The target, a flavodoxin-like domain-containing protein from Pseudomonadota: MKLAILVGTMTGTAQLCAQEIELALDGDGVQVETLMMDKLHPSVFARRERVYLICTSTYGQGDVPDNAKAFYQALCSERPGLGGVRYGVFGLGDRTYVETFNFGGKRFDDILSELGAERIGERYTHDASSGTLPEELAVEWARKWLEKVRERLSQPA

The starting binder, a nanobody: QVQLVETGGGLVQAGGSLRLSCAASGNISDIYSSGWFRQAPGKQRELVAAIFGDDFIYYADSVKGRFTISRDNTKGSVYLQMNSLKPEDTAVYYCAAYVLDDDGRLIRYWGRGTQVTVSS

Computed backbone of the complex, before any changes:
């Protein structure tokens, strides 16, 4: 199985989470790679044989992070067909921004599903105001999410 | 291609200090971020500290206020100043560097590790 973690981050927290997920999941028949959104174009999804994990923070009052803006805007403007793409979302946010909580992850979830991609499992929404360390929770969540991925991939297309 | 070599480990009494150094060679201009991990006997390797660009530094809760990560961009060196050491800090400490390639891949390189032993 191949997994690509696509990272949007301002301060490195989402990168940290992605690195911990990769360290925990890579091996035993799973090939994990981490891609920083700064260099990505929607053509990254052309490889249908891999599953994607969106690992992203939220900037300001609900924007995608700076390194994710060009990638997100290209998805919205070019609107490639993403049929057969499978993904999950690990989002970071802060509940003190009530109306825009976790919108960084939500924006990617919305555009990917609109373009025909299938989300596996629920979107994870981390709350920085909770005092919990997202990198520790990221690994626990990702292990459970990977089980859902394996279950989904065992089903007919 | 990046090679990493850790130095500065050793035996120290509880409450003491050590300074770990990580020397990088090869395509060091491509290093995107750096960090220190540790692995105690019978435990999983854990992240201790990381530095992302110039502005963001992460510390594990168990080392906050006692450890300081820093970087010399001129030499491509990364350091870990470890103060107020405790026996539970005993581990092999590994330097890690992350290189961002032209395709956006974040590729991790490990050092060989340096042993830190804190006696009570």
């Amino acid at each position: 199985m191949k997994l690509a973690i696509l990272v949007g981050t301002m301060t490195g927290t989402a990168q940290l989470c992605a690195q911990e997920i990769e360290l925990a999941l890579d091996g035993d028949g799973v090939q994990v790679e981490t891609l920083m959104m700064d260099k990505l174009h929607p053509s990254v999804f052309a490889r249908r044989e891999r599953v994607y994990l969106i690992c992203t923070s939220t900037y300001g009052q609900g924007d995608v992070p700076d390194n994710a803006k060009a990638f997100y805007q290209a998805l919205c403007s070019e609107r490639p067909g993403l049929g057969g793409v499978r993904y999950g979302v690990f989002g970071l946010g802060d509940r003190t921004y009530v109306e825009t909580f976790n919108f960084g992850g939500k924006r990617f979830d919305d555009i990917l599903s609109e373009l025909g991609a299938e989300r596996i499992g629920e979107r994870y929404t981390h709350d920085a105001s909770s005092g919990t360390l997202p990198e520790e929770l990221a690994v626990e969540w990702a292990r459970k999410w990977l089980e859902k991925v394996r279950e989904r991939l065992s089903q007919p297309a | 291609q990046v090679q990493l070599v850790e130095t500065g480990g050793g035996l120290v009494q509880a409450g003491g200090s050590l300074r770990l150094s990580c020397a990088a060679s090869g395509n060091i201009s491509d290093i995107y971020s750096s960090g220190w991990f540790r692995q105690a006997p019978g435990k999983q390797r854990e992240l201790v500290a990381a530095i992302f660009g110039d502005d963001f530094i992460y510390y594990a809760d168990s080392v906050k206020g006692r450890f300081t990560i820093s970087r010399d961009n001129t030499k491509g060196s990364v350091y870990l100043q470890m103060n107020s050491l405790k026996p539970e800090d005993t581990a092999v400490y590994y330097c890690a560097a992350y290189v961002l390639d032209d395709d956006g891949r974040l590729i991790r390189y490990w050092g060989r590790g340096t042993q830190v032993t804190v006696s009570s």

The site comprised a target helix bearing Gln15, Leu16, Gln19 and Leu23, the preceding loop around Thr11, a strand from Glu33 to Met36, and neighbours including Glu135. The binder's CDR2 lay against the loop and helix, while CDR3 ran along the strand. Numbering is sequential along each chain and follows no antibody scheme. All structures and binding outcomes described here were computed rather than measured.

## Variant 1: Y58F and D103Y

The predicted verdict on Y58F with D103Y was an equivalent binder, so the starting design remained the current lead. Phe58 lost the hydrogen bond to target Glu135 but still lay against that residue and Leu16, suggesting that the ring mattered more than its hydroxyl. Binder position 103 stayed peripheral.

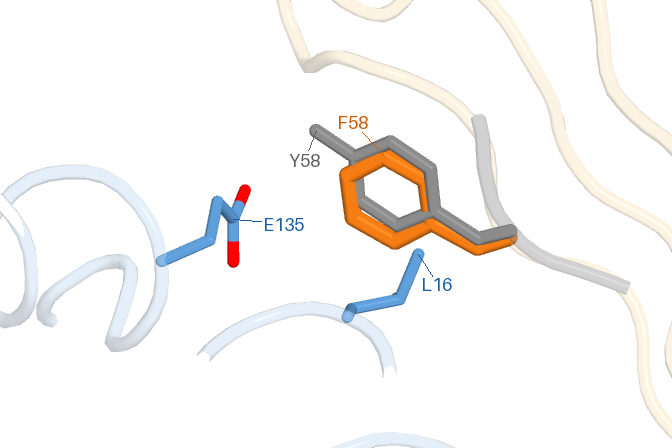
Y58F beside target Leu16 and Glu135, with the old side chain gray, the new one orange and target residues blue. In every panel, a dashed line is a polar contact in that particular model; the text goes by what most predictions agree on, which may be fewer bonds.

## Variant 2: S33Y and L106N

According to the model, S33Y with L106N likely diminished binding greatly. Ser33 had hydrogen-bonded to target Gln15, and Leu106 had nestled among target Gln15, Gln19, Thr34 and Met36. No reliable pose emerged; crowding by tyrosine or burial of a polar amide could have been responsible.

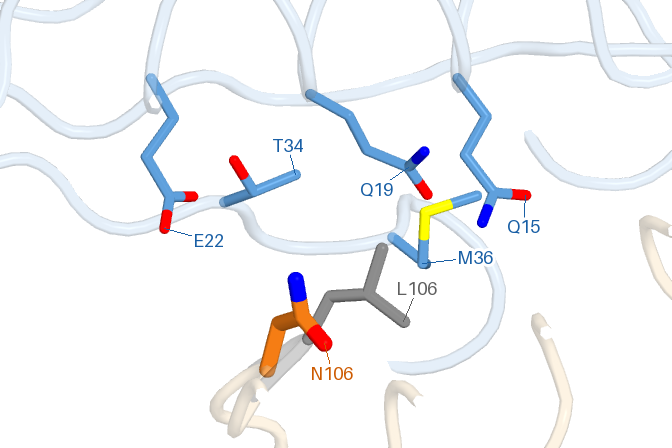
L106N laid onto the earlier pose, near target Gln15, Gln19, Thr34 and Met36.

## Variant 3: Y32D and D54S

Judged against the current lead, the Y32D and D54S variant had a firmer predicted hold, and both changes were carried forward. Tyr32 had touched target Gln15 and Met36 and hydrogen-bonded to Asp38; Asp32 instead bonded to Gln15, which binder Ser33 released. Ser54 met target Thr11 and hydrogen-bonded to its backbone, where Asp54 had made no lasting contact. A small hydroxyl donor plausibly suited this loop, although neither change was tested alone.

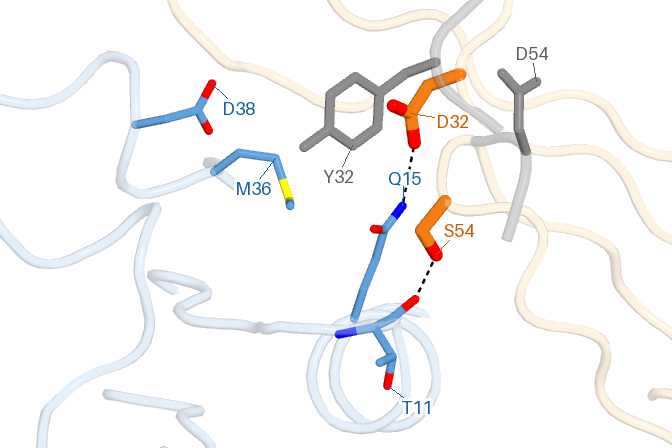
Y32D and D54S with target Thr11, Gln15, Met36 and Asp38.

## Variant 4: F56Y and D102S

The F56Y and D102S variant lost much of its predicted affinity. Phe56 had rested on target Thr11 and Gly12, which Tyr56 only grazed, and binder Tyr58 lost its hydrogen bond to target Glu135. Ser102 removed a negative charge near target Lys39. Either looser CDR2 seating or an altered CDR3 could have contributed.

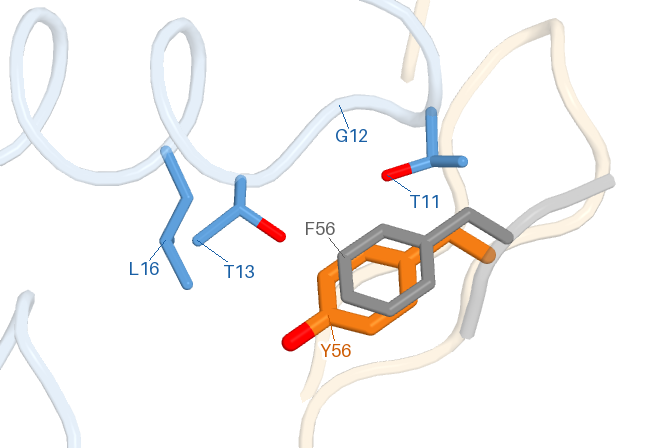
F56Y with target Thr11, Gly12, Thr13 and Leu16.

## Variant 5: Y98G and D102Q

For Y98G with D102Q, the computed verdict was a severely impaired binder, with no dependable pose. Glycine removed the ring that had leaned on target Gln19 and may have made CDR3 more flexible. Asp102 had only brushed target Lys39, but its replacement could also have mattered.

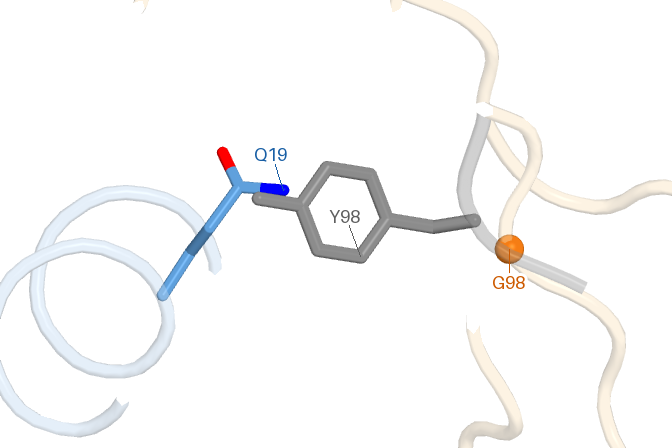
Y98G beside target Gln19.

## Variant 6: L100R and D103N

The model indicated that L100R with D103N likely weakened binding sharply. Leu100 had made a hydrophobic contact with target Met36; Arg100 instead formed a salt bridge with target Glu22 in a different pose, and Asn103 had no stable partner. The new ion pair apparently could not compensate for the original fit.

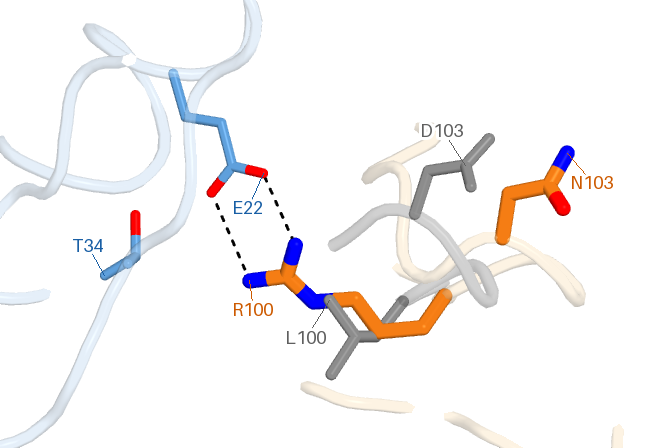
L100R and D103N near target Glu22 and Thr34, with the old binder laid onto the new pose.

## Variant 7: D32Q and F52Y

Compared with the current lead, the D32Q and F52Y variant had a far looser modelled hold. Gln32 kept the hydrogen bond to target Gln15, while Tyr52 retained the packing against target Gln15 and Leu16 and added Gly12. Binder Ser33 and Leu100 also gained interactions, so the contacts did not explain the loss.

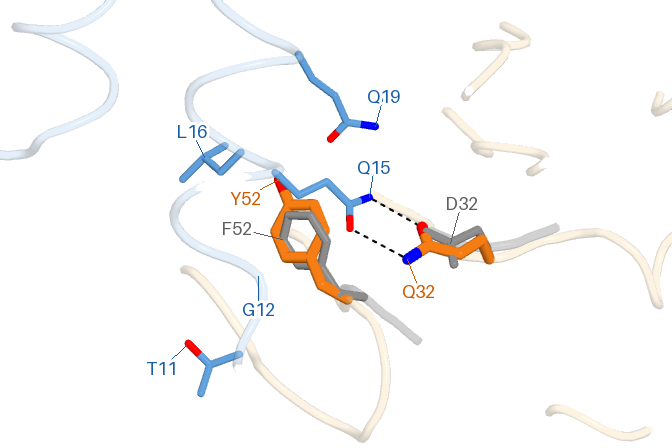
F52Y and D32Q with target Gly12, Gln15 and Leu16.

## Variant 8: Y58W and G104P

With Y58W and G104P, predicted affinity fell steeply, and the binder could not be placed reliably. Gly104 had shared a backbone hydrogen bond with target Met36, a pairing that proline, rigid and lacking an amide hydrogen, could disrupt. Tryptophan may also have been too bulky for Tyr58's place against target Leu16 and Glu135.

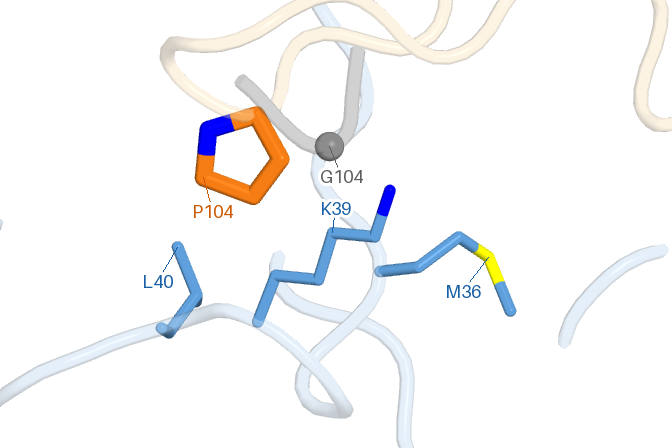
G104P near target Met36, Lys39 and Leu40.

## Variant 9: Y58H and L106F

The predicted verdict on Y58H with L106F was a much poorer binder of uncertain pose. Histidine offered target Leu16 a smaller, more polar ring. Phenylalanine may have overfilled the space where Leu106 met target Gln15 and Met36 and paired with the backbone of Thr34.

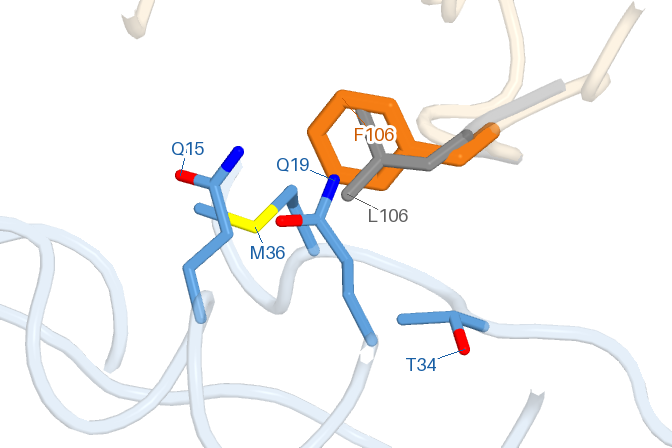
L106F among target Gln15, Gln19, Thr34 and Met36.

## Variant 10: G53K and F56Y

By the model's account, G53K with F56Y likely enhanced binding, and this variant became the current lead. Lys53, like the glycine, made no persistent contact. Tyr56 rested on target Thr11, while binder Phe52 took over the contact with target Gly12. Since F56Y also appeared in variant 4, its companion change evidently mattered. Lysine may have restrained CDR2 or complemented the acidic target.

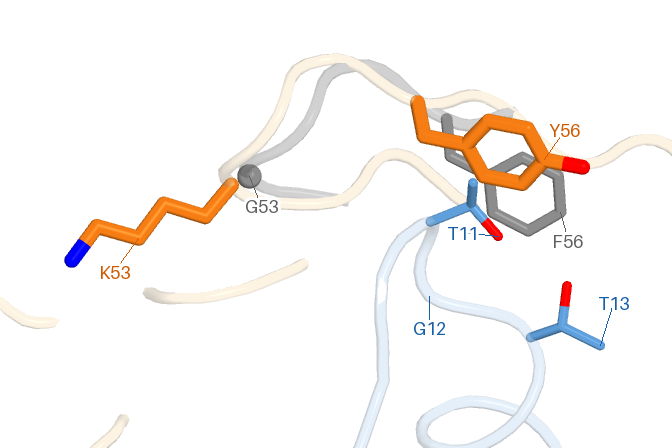
F56Y and G53K with target Thr11, Gly12 and Thr13.

## Variant 11: I57K and D103T

Against the current lead, the I57K and D103T variant had a firmer computed hold, and both changes were kept. Neither Ile57 nor Lys57 engaged the target steadily, and Thr103 only skimmed target Leu35, Lys39 and Leu40. Binder Ser33 regained its hydrogen bond to target Gln15. Both changes made the binder's charge more positive, so long-range attraction was a possible explanation.

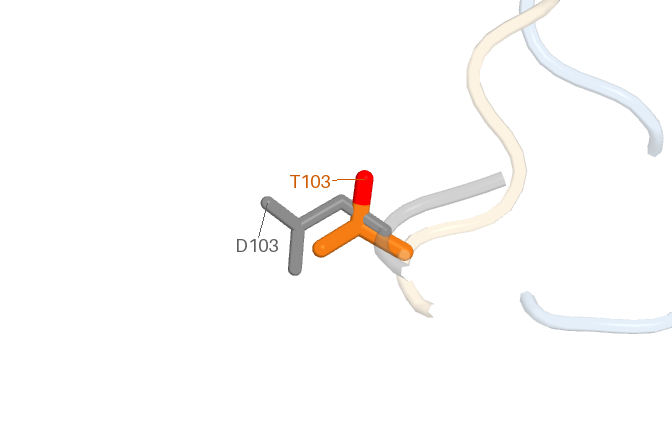
D103T, with no target residue close enough to be drawn.

## Variant 12: S54T and L100M

The S54T and L100M variant roughly kept its predicted affinity, leaving the current lead in place. Thr54 preserved the hydrogen bond to the backbone of target Thr11. Met100 still touched target Met36, though no longer Lys39. Each change seemed to conserve the useful chemistry, a small hydroxyl at one position and a nonpolar chain at the other.

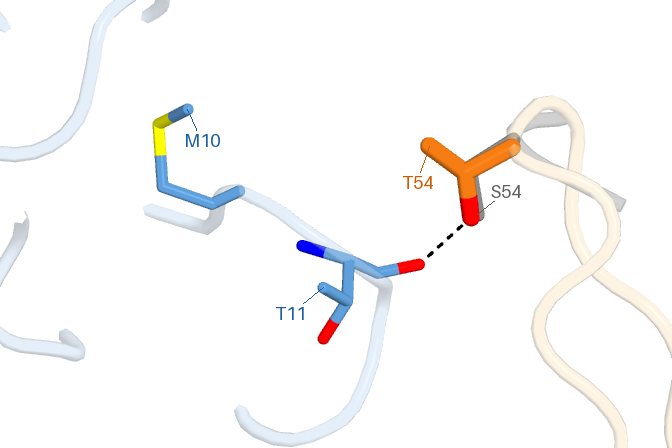
S54T beside target Met10 and Thr11.

## Variant 13: F52Y and R108E

For F52Y with R108E, the modelled verdict was a badly impaired binder without a trustworthy pose. Arg108 had formed a salt bridge with target Glu22 and lain against Leu23, so glutamate probably introduced repulsion. Tyr52, also present in variant 7, may have brought an unwelcome hydroxyl to the surface around target Gly12, Gln15 and Leu16.

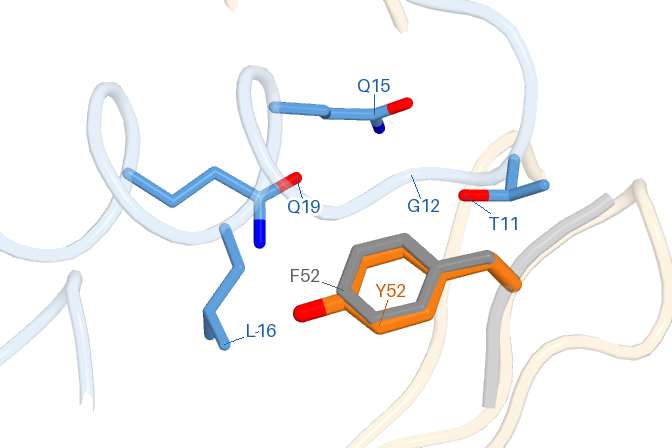
F52Y laid onto the earlier pose, near target Gly12, Gln15 and Leu16.

## Variant 14: D101N and R105P

The model suggested that D101N with R105P greatly diminished binding, and it settled on no clear pose. Asp101 had scarcely reached target Lys39, whereas Arg105 had stretched across target Leu35 and formed a salt bridge with Glu33. Proline removed that charge and may have distorted the neighbouring backbone pairing.

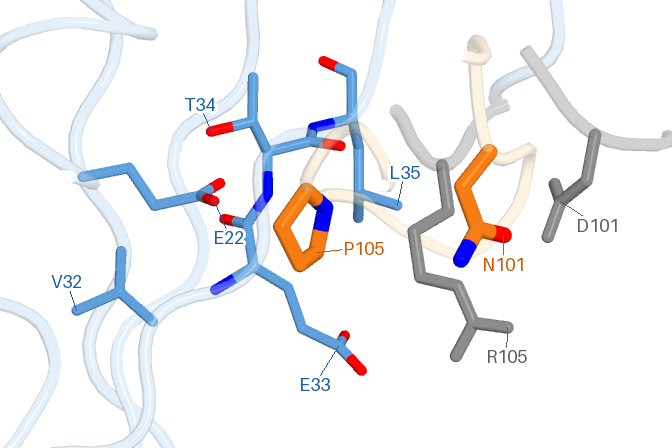
R105P and D101N laid onto the earlier pose, near target Glu33, Thr34 and Leu35.

## Variant 15: R105S and L106M

Relative to the current lead, the R105S and L106M variant had a much looser predicted hold. Ser105 reduced the salt bridge with target Glu33 to a hydrogen bond and no longer reached Leu35. Met106 kept its contacts with target Thr34 and Met36 but lost Gln15. Backbone pairing survived, suggesting that it needed support from well-fitted side chains.

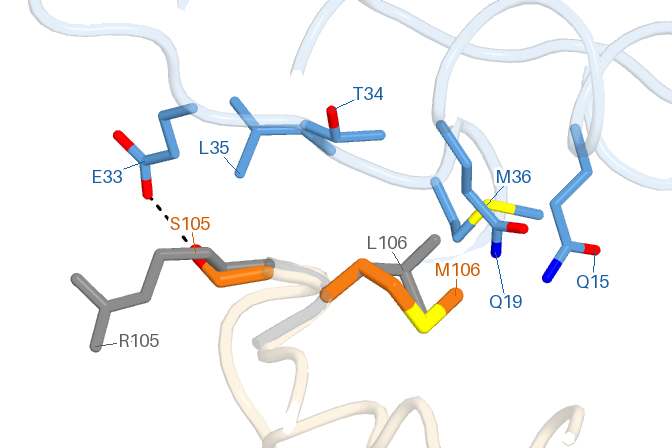
L106M and R105S with target Gln15 and Glu33 through Met36.

## Variant 16: F52T and D102W

The F52T and D102W variant lost a great deal of predicted affinity. Thr52 hydrogen-bonded to the backbone of target Thr11 but gave up the packing on Gln15. Binder Ala50 and Tyr56 gained contact with target Leu16, while binder Tyr58 lost its bond to target Glu135. This rearrangement may have been a poor substitute for the phenyl ring, although Trp102, still marginal beside target Lys39, could have contributed.

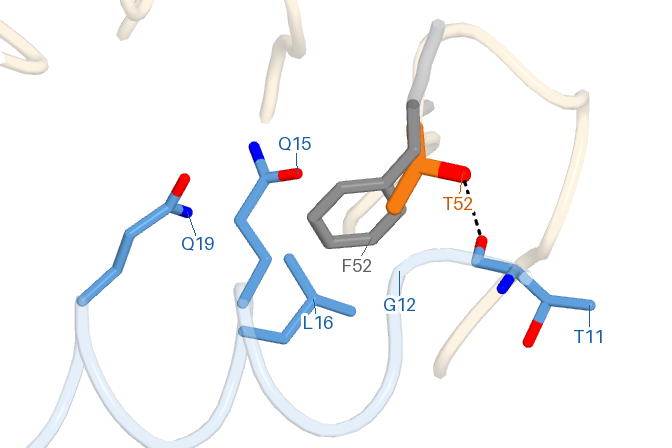
F52T with target Thr11, Gly12, Gln15 and Leu16.

## The design and its interface

The best design was variant 11, which carried Y32D, G53K, D54S, F56Y, I57K and D103T and was predicted to bind far better than the starting nanobody.

Its sequence: QVQLVETGGGLVQAGGSLRLSCAASGNISDIDSSGWFRQAPGKQRELVAAIFKSDYKYYADSVKGRFTISRDNTKGSVYLQMNSLKPEDTAVYYCAAYVLDDTGRLIRYWGRGTQVTVSS

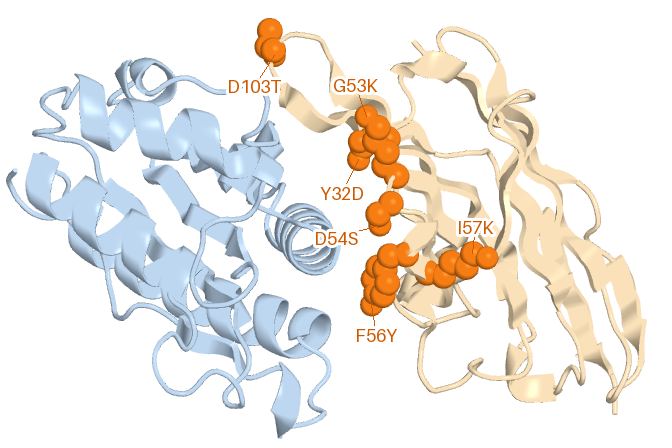
The final complex, with the target pale blue, the binder pale orange and side chains that differ from the start as orange spheres.

Along the target strand, the predictions favored backbone pairing through binder Gly104 and Leu106, with leucine at 106 and a nonpolar chain at 100 covering target Met36. Binder Arg105 and Arg108 supplied positive partners for target Glu33 and Glu22. On the helix, they favored aromatic rings at binder positions 52, 58 and 98, with small polar residues at 32 and 33 bonding to target Gln15. Target Thr11 was suited by serine or threonine at binder position 54 and a ring at 56. Added positive charge outside the contact surface accompanied predicted gains.

The predictions disfavored variants with proline in the paired CDR3 segment, replacements for binder Phe52, Tyr98, Leu106 or either arginine, or a charge at 100. Every variant lacking binder Asp102 also fared poorly, despite its slight contact. Because all changes came in pairs, these preferences remained inferences for any single position.